The target is an AtuA-like ferredoxin-fold domain-containing protein from Bacillota: MARVALRGYCQVRSGDKGDTLDLTVFAPNDGFYRALEEQLTPAAVLEHFRGLARGPAEVYPLPRVRGIKIVLRNALGGGGPASLRLDAQGKSLAAAMLRMTVEVPDEVLAATPFMRPPRAVLQAPGE

The starting binder is a 122-residue nanobody: QVQLQESGGGLVQAGGSLRLSCAASGTISRNNIMGWYRQAPGKERELVASITTNHITRYADSVKGRFTISRDNAKNTVYLQMNSLKPEDTAVYYCAVIEYGRYTSADYKEYWGQGTQVTVSS

Predicted structure:
């Protein structure tokens, strides 16, 4: 078992409807998906986002697309011009989602390519 | 249906250490948080530390760097290692387990231990 961040292995898409934020995490293969399904629980999500979103947290497996849908209710400010900040908060919560860590069996991780963004990280001196 | 058995409290001098343990018996889902709360006389109960089954931890600011929470998922047991104890840490320490619904943290059950006294003398 190795503990890894989701960044570089999973894709995350975000959306919002009013004051509700959703995130969908997509696994790169079945083994990684099983790790996500076991570990991205309402408890884990709630604690990971404490201080960033008010919750509660909802977590729905989407096995046919190797996805985990995460809904954070009361995560966003509401009403008027404050709604313009919802997209910025959604991007911040998606970035926070990618920093979440999971334990993955060594054989699954060995079979999973790491997809680092090469231009944004490797070209900056000192990073 | 879930019963919590705490151990490890007692009297210790300032600067000393204690290790609390809490074993949960019965069936609980893996969708839970185990943790420790404390209540000093005349004060409200406050979170000390908590840990999820995938080892996401949270600590009160007053205990960061001194206390370490851990858990053994096979035994459904949570531990609190308390180092560099101060008189301000004197309280009844309660083990707690929060078991969440499969799909939402809005559905939950709380289980509480009876508490164990920790007394830190100066």
């Amino acid at each position: 078992m190795a503990r890894v961040a989701l960044r570089g292995y999973c894709q995350v898409r975000s959306g919002d409807k009013g004051d509700t934020l959703d995130l969908t995490v997509f696994a790169p293969n079945d083994g990684f998906y099983r790790a996500l399904e076991e570990q991205l629980t309402p408890a884990a999500v709630l604690e990971h986002f404490r201080g960033l979103a008010r919750g509660p947290a909802e977590v729905y497996p989407l096995p046919r697309v190797r996805g985990i849908k995460i809904v954070l209710r009361n995560a966003l400010g509401g009403g008027g011009p404050a709604s313009l900040r919802l997209d910025a908060q959604g991007k911040s919560l998606a970035a926070a989602m990618l920093r979440m860590t999971v334990e993955v069996p060594d054989e699954v991780l060995a079979a999973t390519p790491f997809m680092r963004p090469p231009r944004a990280v490797l070209q900056a001196p000192g990073e | 249906q879930v019963q919590l058995q705490e151990s490890g409290g007692g009297l210790v001098q300032a600067g000393g250490s204690l290790r609390l343990s809490c074993a949960a018996s019965g069936t609980i889902s893996r969708n839970n948080i185990m943790g420790w709360y404390r209540q000093a006389p005349g004060k409200e109960r406050e979170l000390v530390a908590s840990i999820t089954t995938n080892h996401i931890t949270r600590y009160a600011d007053s205990v960061k760097g001194r206390f370490t929470i851990s858990r053994d998922n096979a035994k459904n047991t949570v531990y609190l290692q308390m180092n560099s104890l101060k008189p301000e840490d004197t309280a009844v320490y309660y083990c707690a387990v929060i078991e969440y619904g499969r799909y939402t943290s809005a559905d939950y059950k709380e289980y509480w231990g009876q508490g164990t006294q920790v007394t830190v003398s100066s």

The site combines a helical stretch of the target, roughly E37 to H48, with a strand running from P56 to P61. At the outset, the nanobody's CDR1 and CDR2 lie against the helical part, while CDR3 pairs with the strand through backbone hydrogen bonds, binder Y103 to target V59 and binder S105 to target A57. Numbering is sequential along each chain and follows no antibody scheme.

All structures and changes in binding described here come from computation, not experiment. Each mutant carries substitutions in the nanobody and is compared with the template, the best design up to that point.

I56L/A106Y is computed to be strongly unfavorable. In the template, I56 of CDR2 rests on target A44, E47 and H48, and A106 of CDR3 on target P56. The mutant cannot be placed reliably on the target, and with both parts of the interface altered, neither substitution can be singled out.

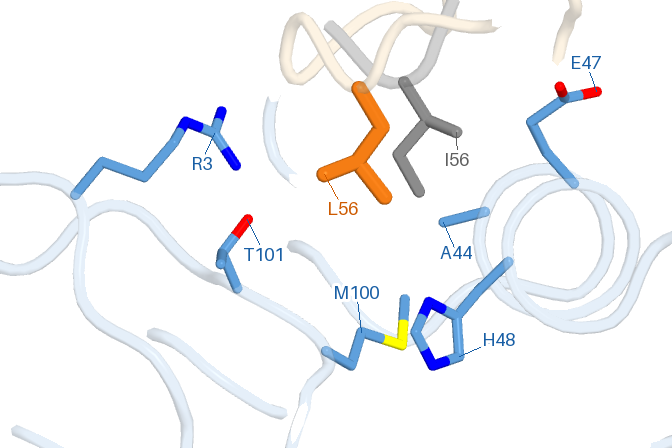
I56L is shown with the old side chain in gray, the new one in orange and target residues, including A44, E47 and H48, in blue. Here and below, any dashes link polar atoms that lie close in one sampled model; the text follows the consensus of the predictions, so the two can differ.

With T53S/S105A, the modelled interaction gets weaker. Position 53 in CDR2 makes no consistent contact as either residue. Binder A105 keeps the packing against target L46 and the backbone pairing with A57, but has no hydroxyl to make serine's additional bond to that backbone, which is the likeliest cost.

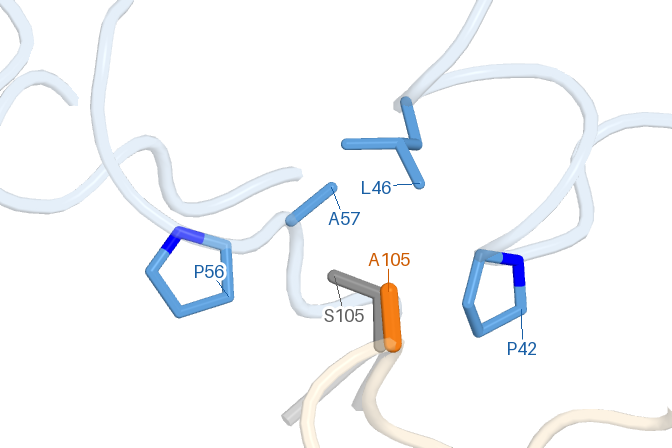
S105A is shown beside target L46, P56 and A57.

I56L/Y103W also weakens the modelled interaction. Besides its backbone bond, binder Y103 lays its ring against target Y60 and P61. No dependable complex emerges for the mutant. I56L has now appeared in two setbacks, hinting that isoleucine's branching suits the helix, though it is not tested alone.

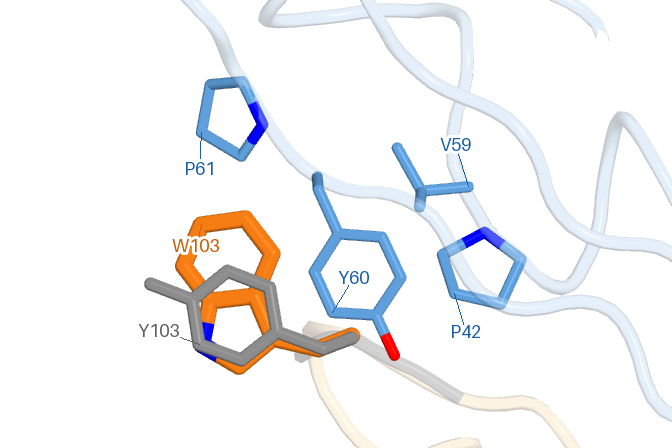
Y103W appears with target V59, Y60 and P61.

For R30Y/G101I, the computed effect is very unfavorable. R30 in CDR1 touches target E38 and bonds to its backbone, while G101 in CDR3 only grazes target P42. Losing a positive charge near glutamate could hurt, as could stiffening the loop, but the mutant's placement is too uncertain to tell.

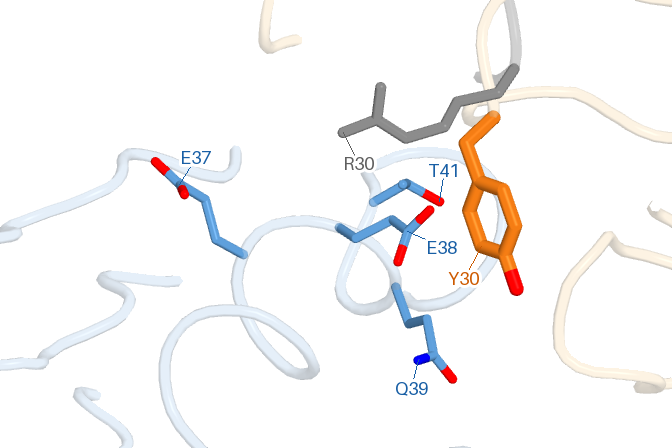
R30Y is drawn near target E37, E38, Q39 and T41.

S50Y on its own makes the modelled interaction much weaker. This CDR2 serine has no lasting contact with the target, so lost contacts do not explain why the mutant lacks a clear binding mode. There may simply be too little room for a ring.

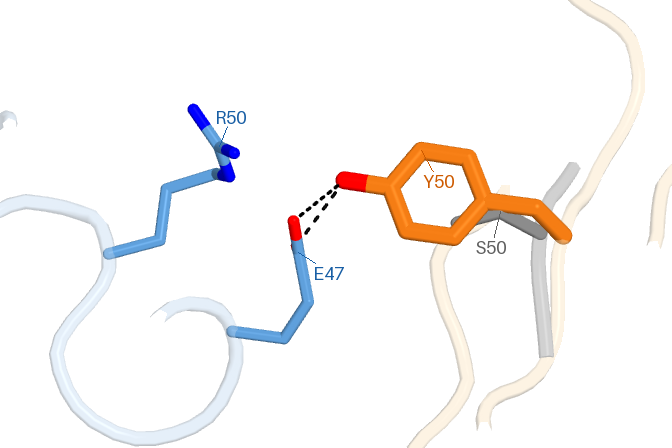
S50Y is seen with target E47 and R50.

N31R/S105A is computed to be highly unfavorable. N31 in CDR1 sits against target T41 and P42, hydrogen-bonding to T41 and the A43 backbone. The mutant has no trustworthy pose. Since the earlier S105A mutant kept one, I suspect that arginine is too long for this close approach.

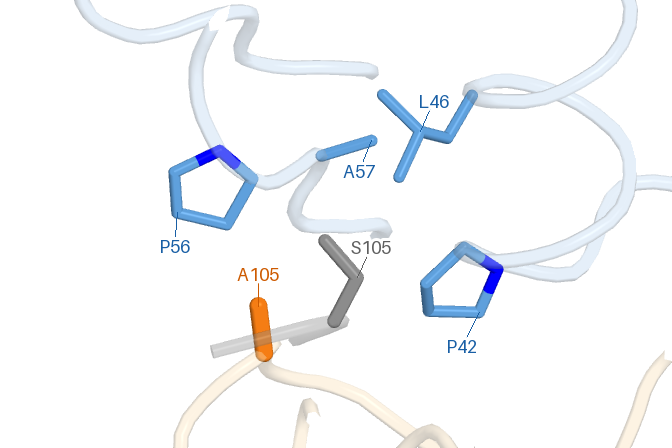
S105A is pictured among target P42, L46, P56 and A57.

With N54S/S105T, the modelled interaction gets stronger. In CDR2, S54 retains a backbone bond to target R3 and adds packing and a hydrogen bond at target Q39. Binder T105 preserves both bonds to target A57 and now touches P42 as well as L46, plausibly because threonine adds a methyl while keeping the hydroxyl. Binder T104 also gains a bond to the A57 backbone, although binder N31 and Y100 let go of target T41 and L46, respectively. Either substitution could be responsible, and both enter the template.

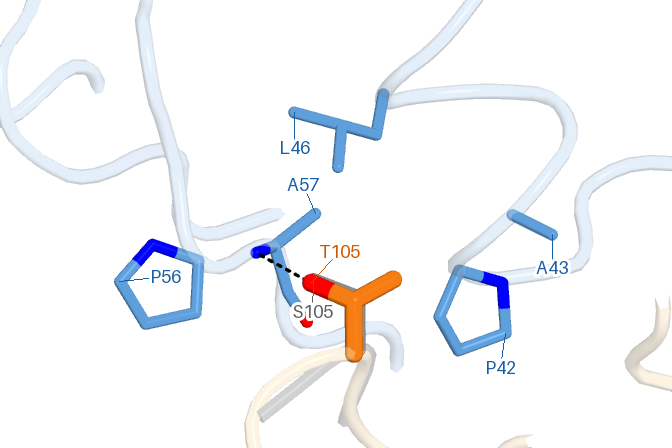
S105T is shown with target P42, L46 and A57.

N31Y/R102V leaves the modelled interaction far weaker. Binder N31 still bonds to the target A43 backbone in the template, whereas R102 in CDR3 only brushes target P42. The mutant's contacts cannot be read with confidence, but a bulky residue at position 31 is again a suspect.

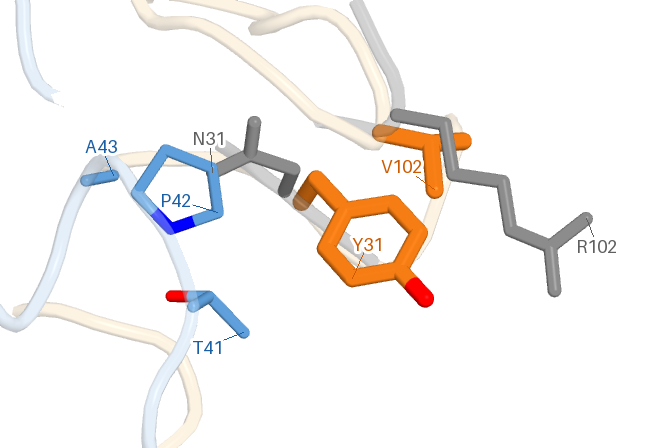
N31Y and R102V appear alongside target T41, P42 and A43.

N32F/R58S is computed to be markedly unfavorable. Position 32 in CDR1 hardly reaches target A43 as either residue. R58 in CDR2, however, forms a salt bridge with target E47 in this template and lies against target R50 despite their like charges. Serine scarcely reaches either, which probably matters most, and binder T104 also loses its bond to target A57.

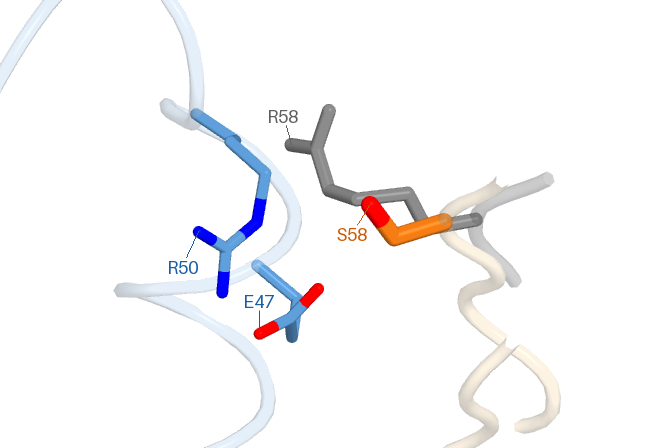
R58S is drawn with target E47 and R50.

The modelled interaction gets much weaker with S50H/S54D. Binder H50 gains packing and a hydrogen bond with target E47, but D54 gives up the bonds to target R3 and Q39. A carboxylate may be unwelcome near this glutamate-rich stretch, or the histidine ring may crowd its neighbors. Either way, a new hydrogen bond does not guarantee a net gain.

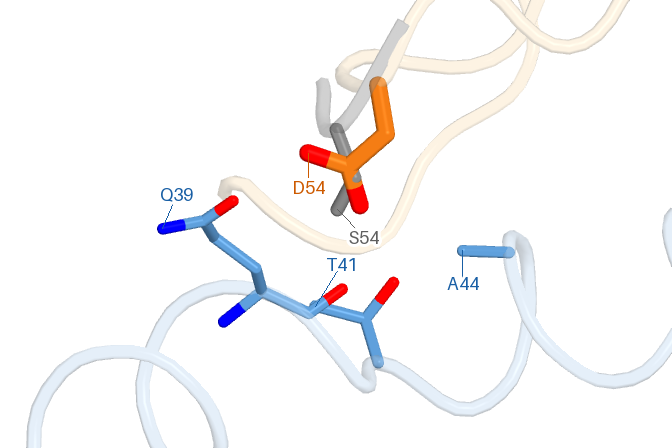
S54D is seen beside target Q39, T41 and A44.

N31L/I33K is computed to be very unfavorable. Leucine removes the amide at position 31, and lysine puts a charge where I33 of CDR1 leans on target A43 and E47. Although lysine could in principle pair with that glutamate, no convincing complex results.

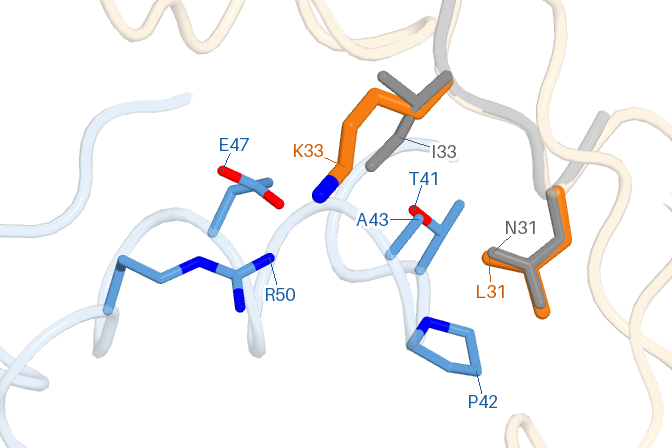
N31L and I33K are laid onto the template's pose near target P42, A43 and E47.

I56W/Y103R greatly weakens the modelled interaction. Binder I56 nestles against target A44, E47 and M100 in this template, whereas tryptophan merely skims H48, and binder T52 loses its contact with E47. Binder R103 keeps the backbone bond to target V59 and the contact with P61, but loses Y60. Packing thins in both places, suggesting that position 56 needs a compact side chain and 103 a ring.

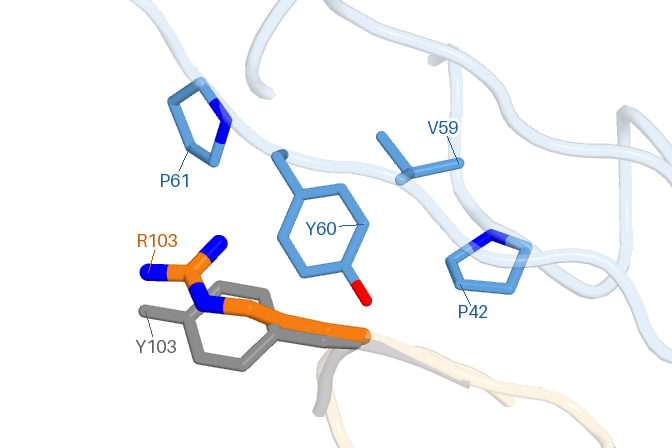
Y103R is pictured against target V59, Y60 and P61.

R30F leaves the modelled interaction essentially unchanged. The arginine is by now only marginally in touch with target E38 and T41. Phenylalanine settles against T41 without evident benefit, so the template keeps R30.

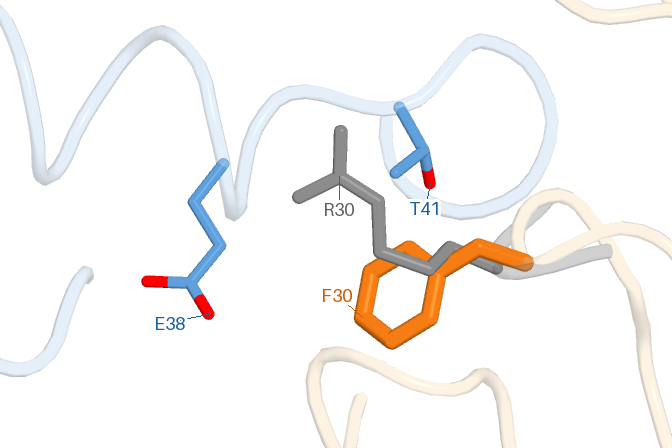
R30F is shown next to target E38 and T41.

For T52R/H55N, the computed effect is strongly unfavorable. In CDR2, T52 fits against target A43, A44 and E47, while H55 just reaches target R3. The mutant cannot be positioned with any certainty, perhaps because arginine overfills the space against the helix.

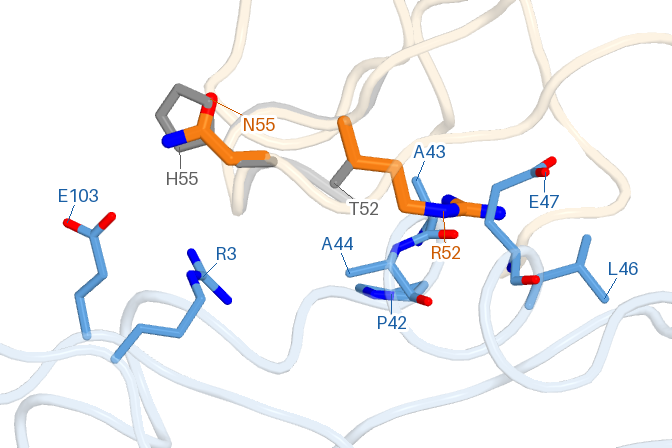
T52R and H55N are overlaid on the template's pose with target R3, A43, A44 and E47.

T53I/S54K makes the modelled interaction far weaker. Binder T53 makes only glancing contact with target T41, but S54 bonds to target R3 and Q39. Both replacements enlarge the CDR2 turn and may crowd it, though there is no reliable pose to confirm this.

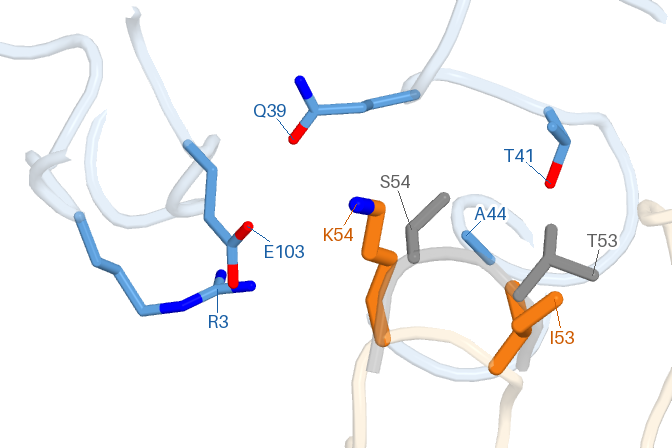
T53I and S54K appear with target R3, Q39 and T41.

S54N/A106Y is computed to be favorable. The restored binder N54 trades the target Q39 contacts for a bond to the backbone of target T101, and also bonds to R3. Binder Y106 keeps alanine's contact with target P56 and extends along the strand to E58, adding packing and a hydrogen bond, as suits a ring with a polar tip. Binder T104 exchanges its bond to target A57 for packing against E58, and binder I56 regains target H48. Both substitutions are carried forward. Tyrosine is evidently tolerated at 106, which casts further suspicion on its earlier partner, I56L.

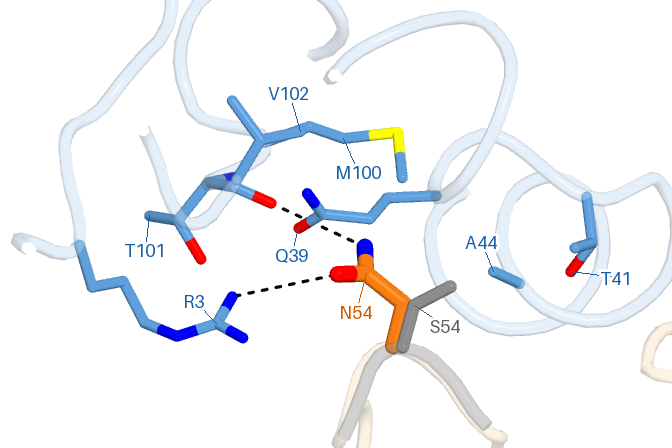
S54N is drawn among target R3, Q39 and T101.

With Y103W alone, the modelled interaction gets stronger. Tryptophan preserves the backbone bond to target V59 and the contact with P61, and exchanges Y60 for packing against E37 and V59. The broader ring seems to bridge the strand and the helix. Nearby, binder R102 gains a bond to the target E37 backbone, and binder T105 reaches target A43. The substitution joins the template, and its earlier setback probably reflects I56L, although the background also differed.

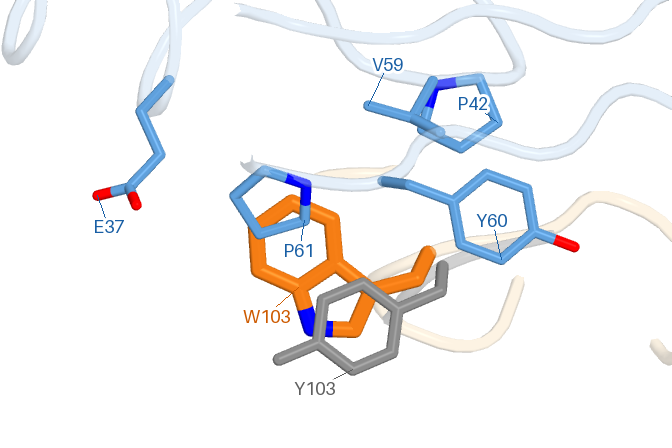
Y103W is shown with target E37, V59, Y60 and P61.

The best design is therefore Y103W/S105T/A106Y, with position 54 back at asparagine, and it is predicted to bind much more strongly than the start, through a confidently modelled interface: QVQLQESGGGLVQAGGSLRLSCAASGTISRNNIMGWYRQAPGKERELVASITTNHITRYADSVKGRFTISRDNAKNTVYLQMNSLKPEDTAVYYCAVIEYGRWTTYDYKEYWGQGTQVTVSS

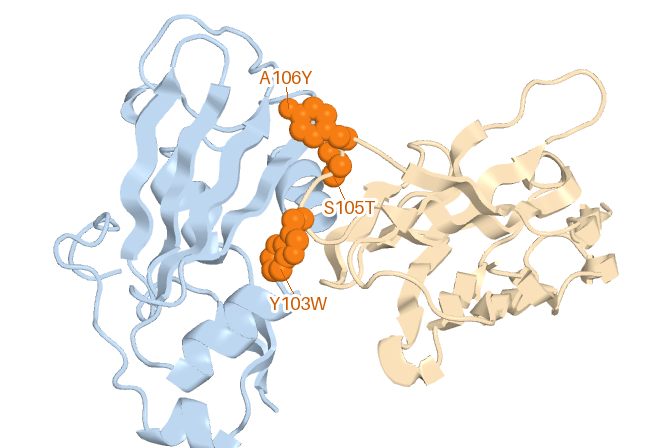
The final complex has the target in pale blue and the binder in pale orange, with side chains that differ from the start as orange spheres.

For this target, the predictions favor a CDR3 that pairs its backbone with target A57 and V59 and builds side-chain packing around that pairing. That means a large aromatic at binder position 103, a small hydroxyl-bearing residue such as threonine at 105, and tyrosine at 106 to cover target P56 and E58. Of these gains, only tryptophan's is shown in isolation.

Against the helical stretch, they favor keeping what the binder already has: asparagine at 31, compact branched residues at 33, 52 and 56, serine at 50, a small neutral polar residue at 54, and arginine at 58 to pair with target E47. Position 30 accepts either arginine or phenylalanine. They argue against adding bulk or charge at the close-fitting CDR1 and CDR2 positions, reshaping I56, or removing the hydroxyl at 105, though most of that evidence comes from paired substitutions.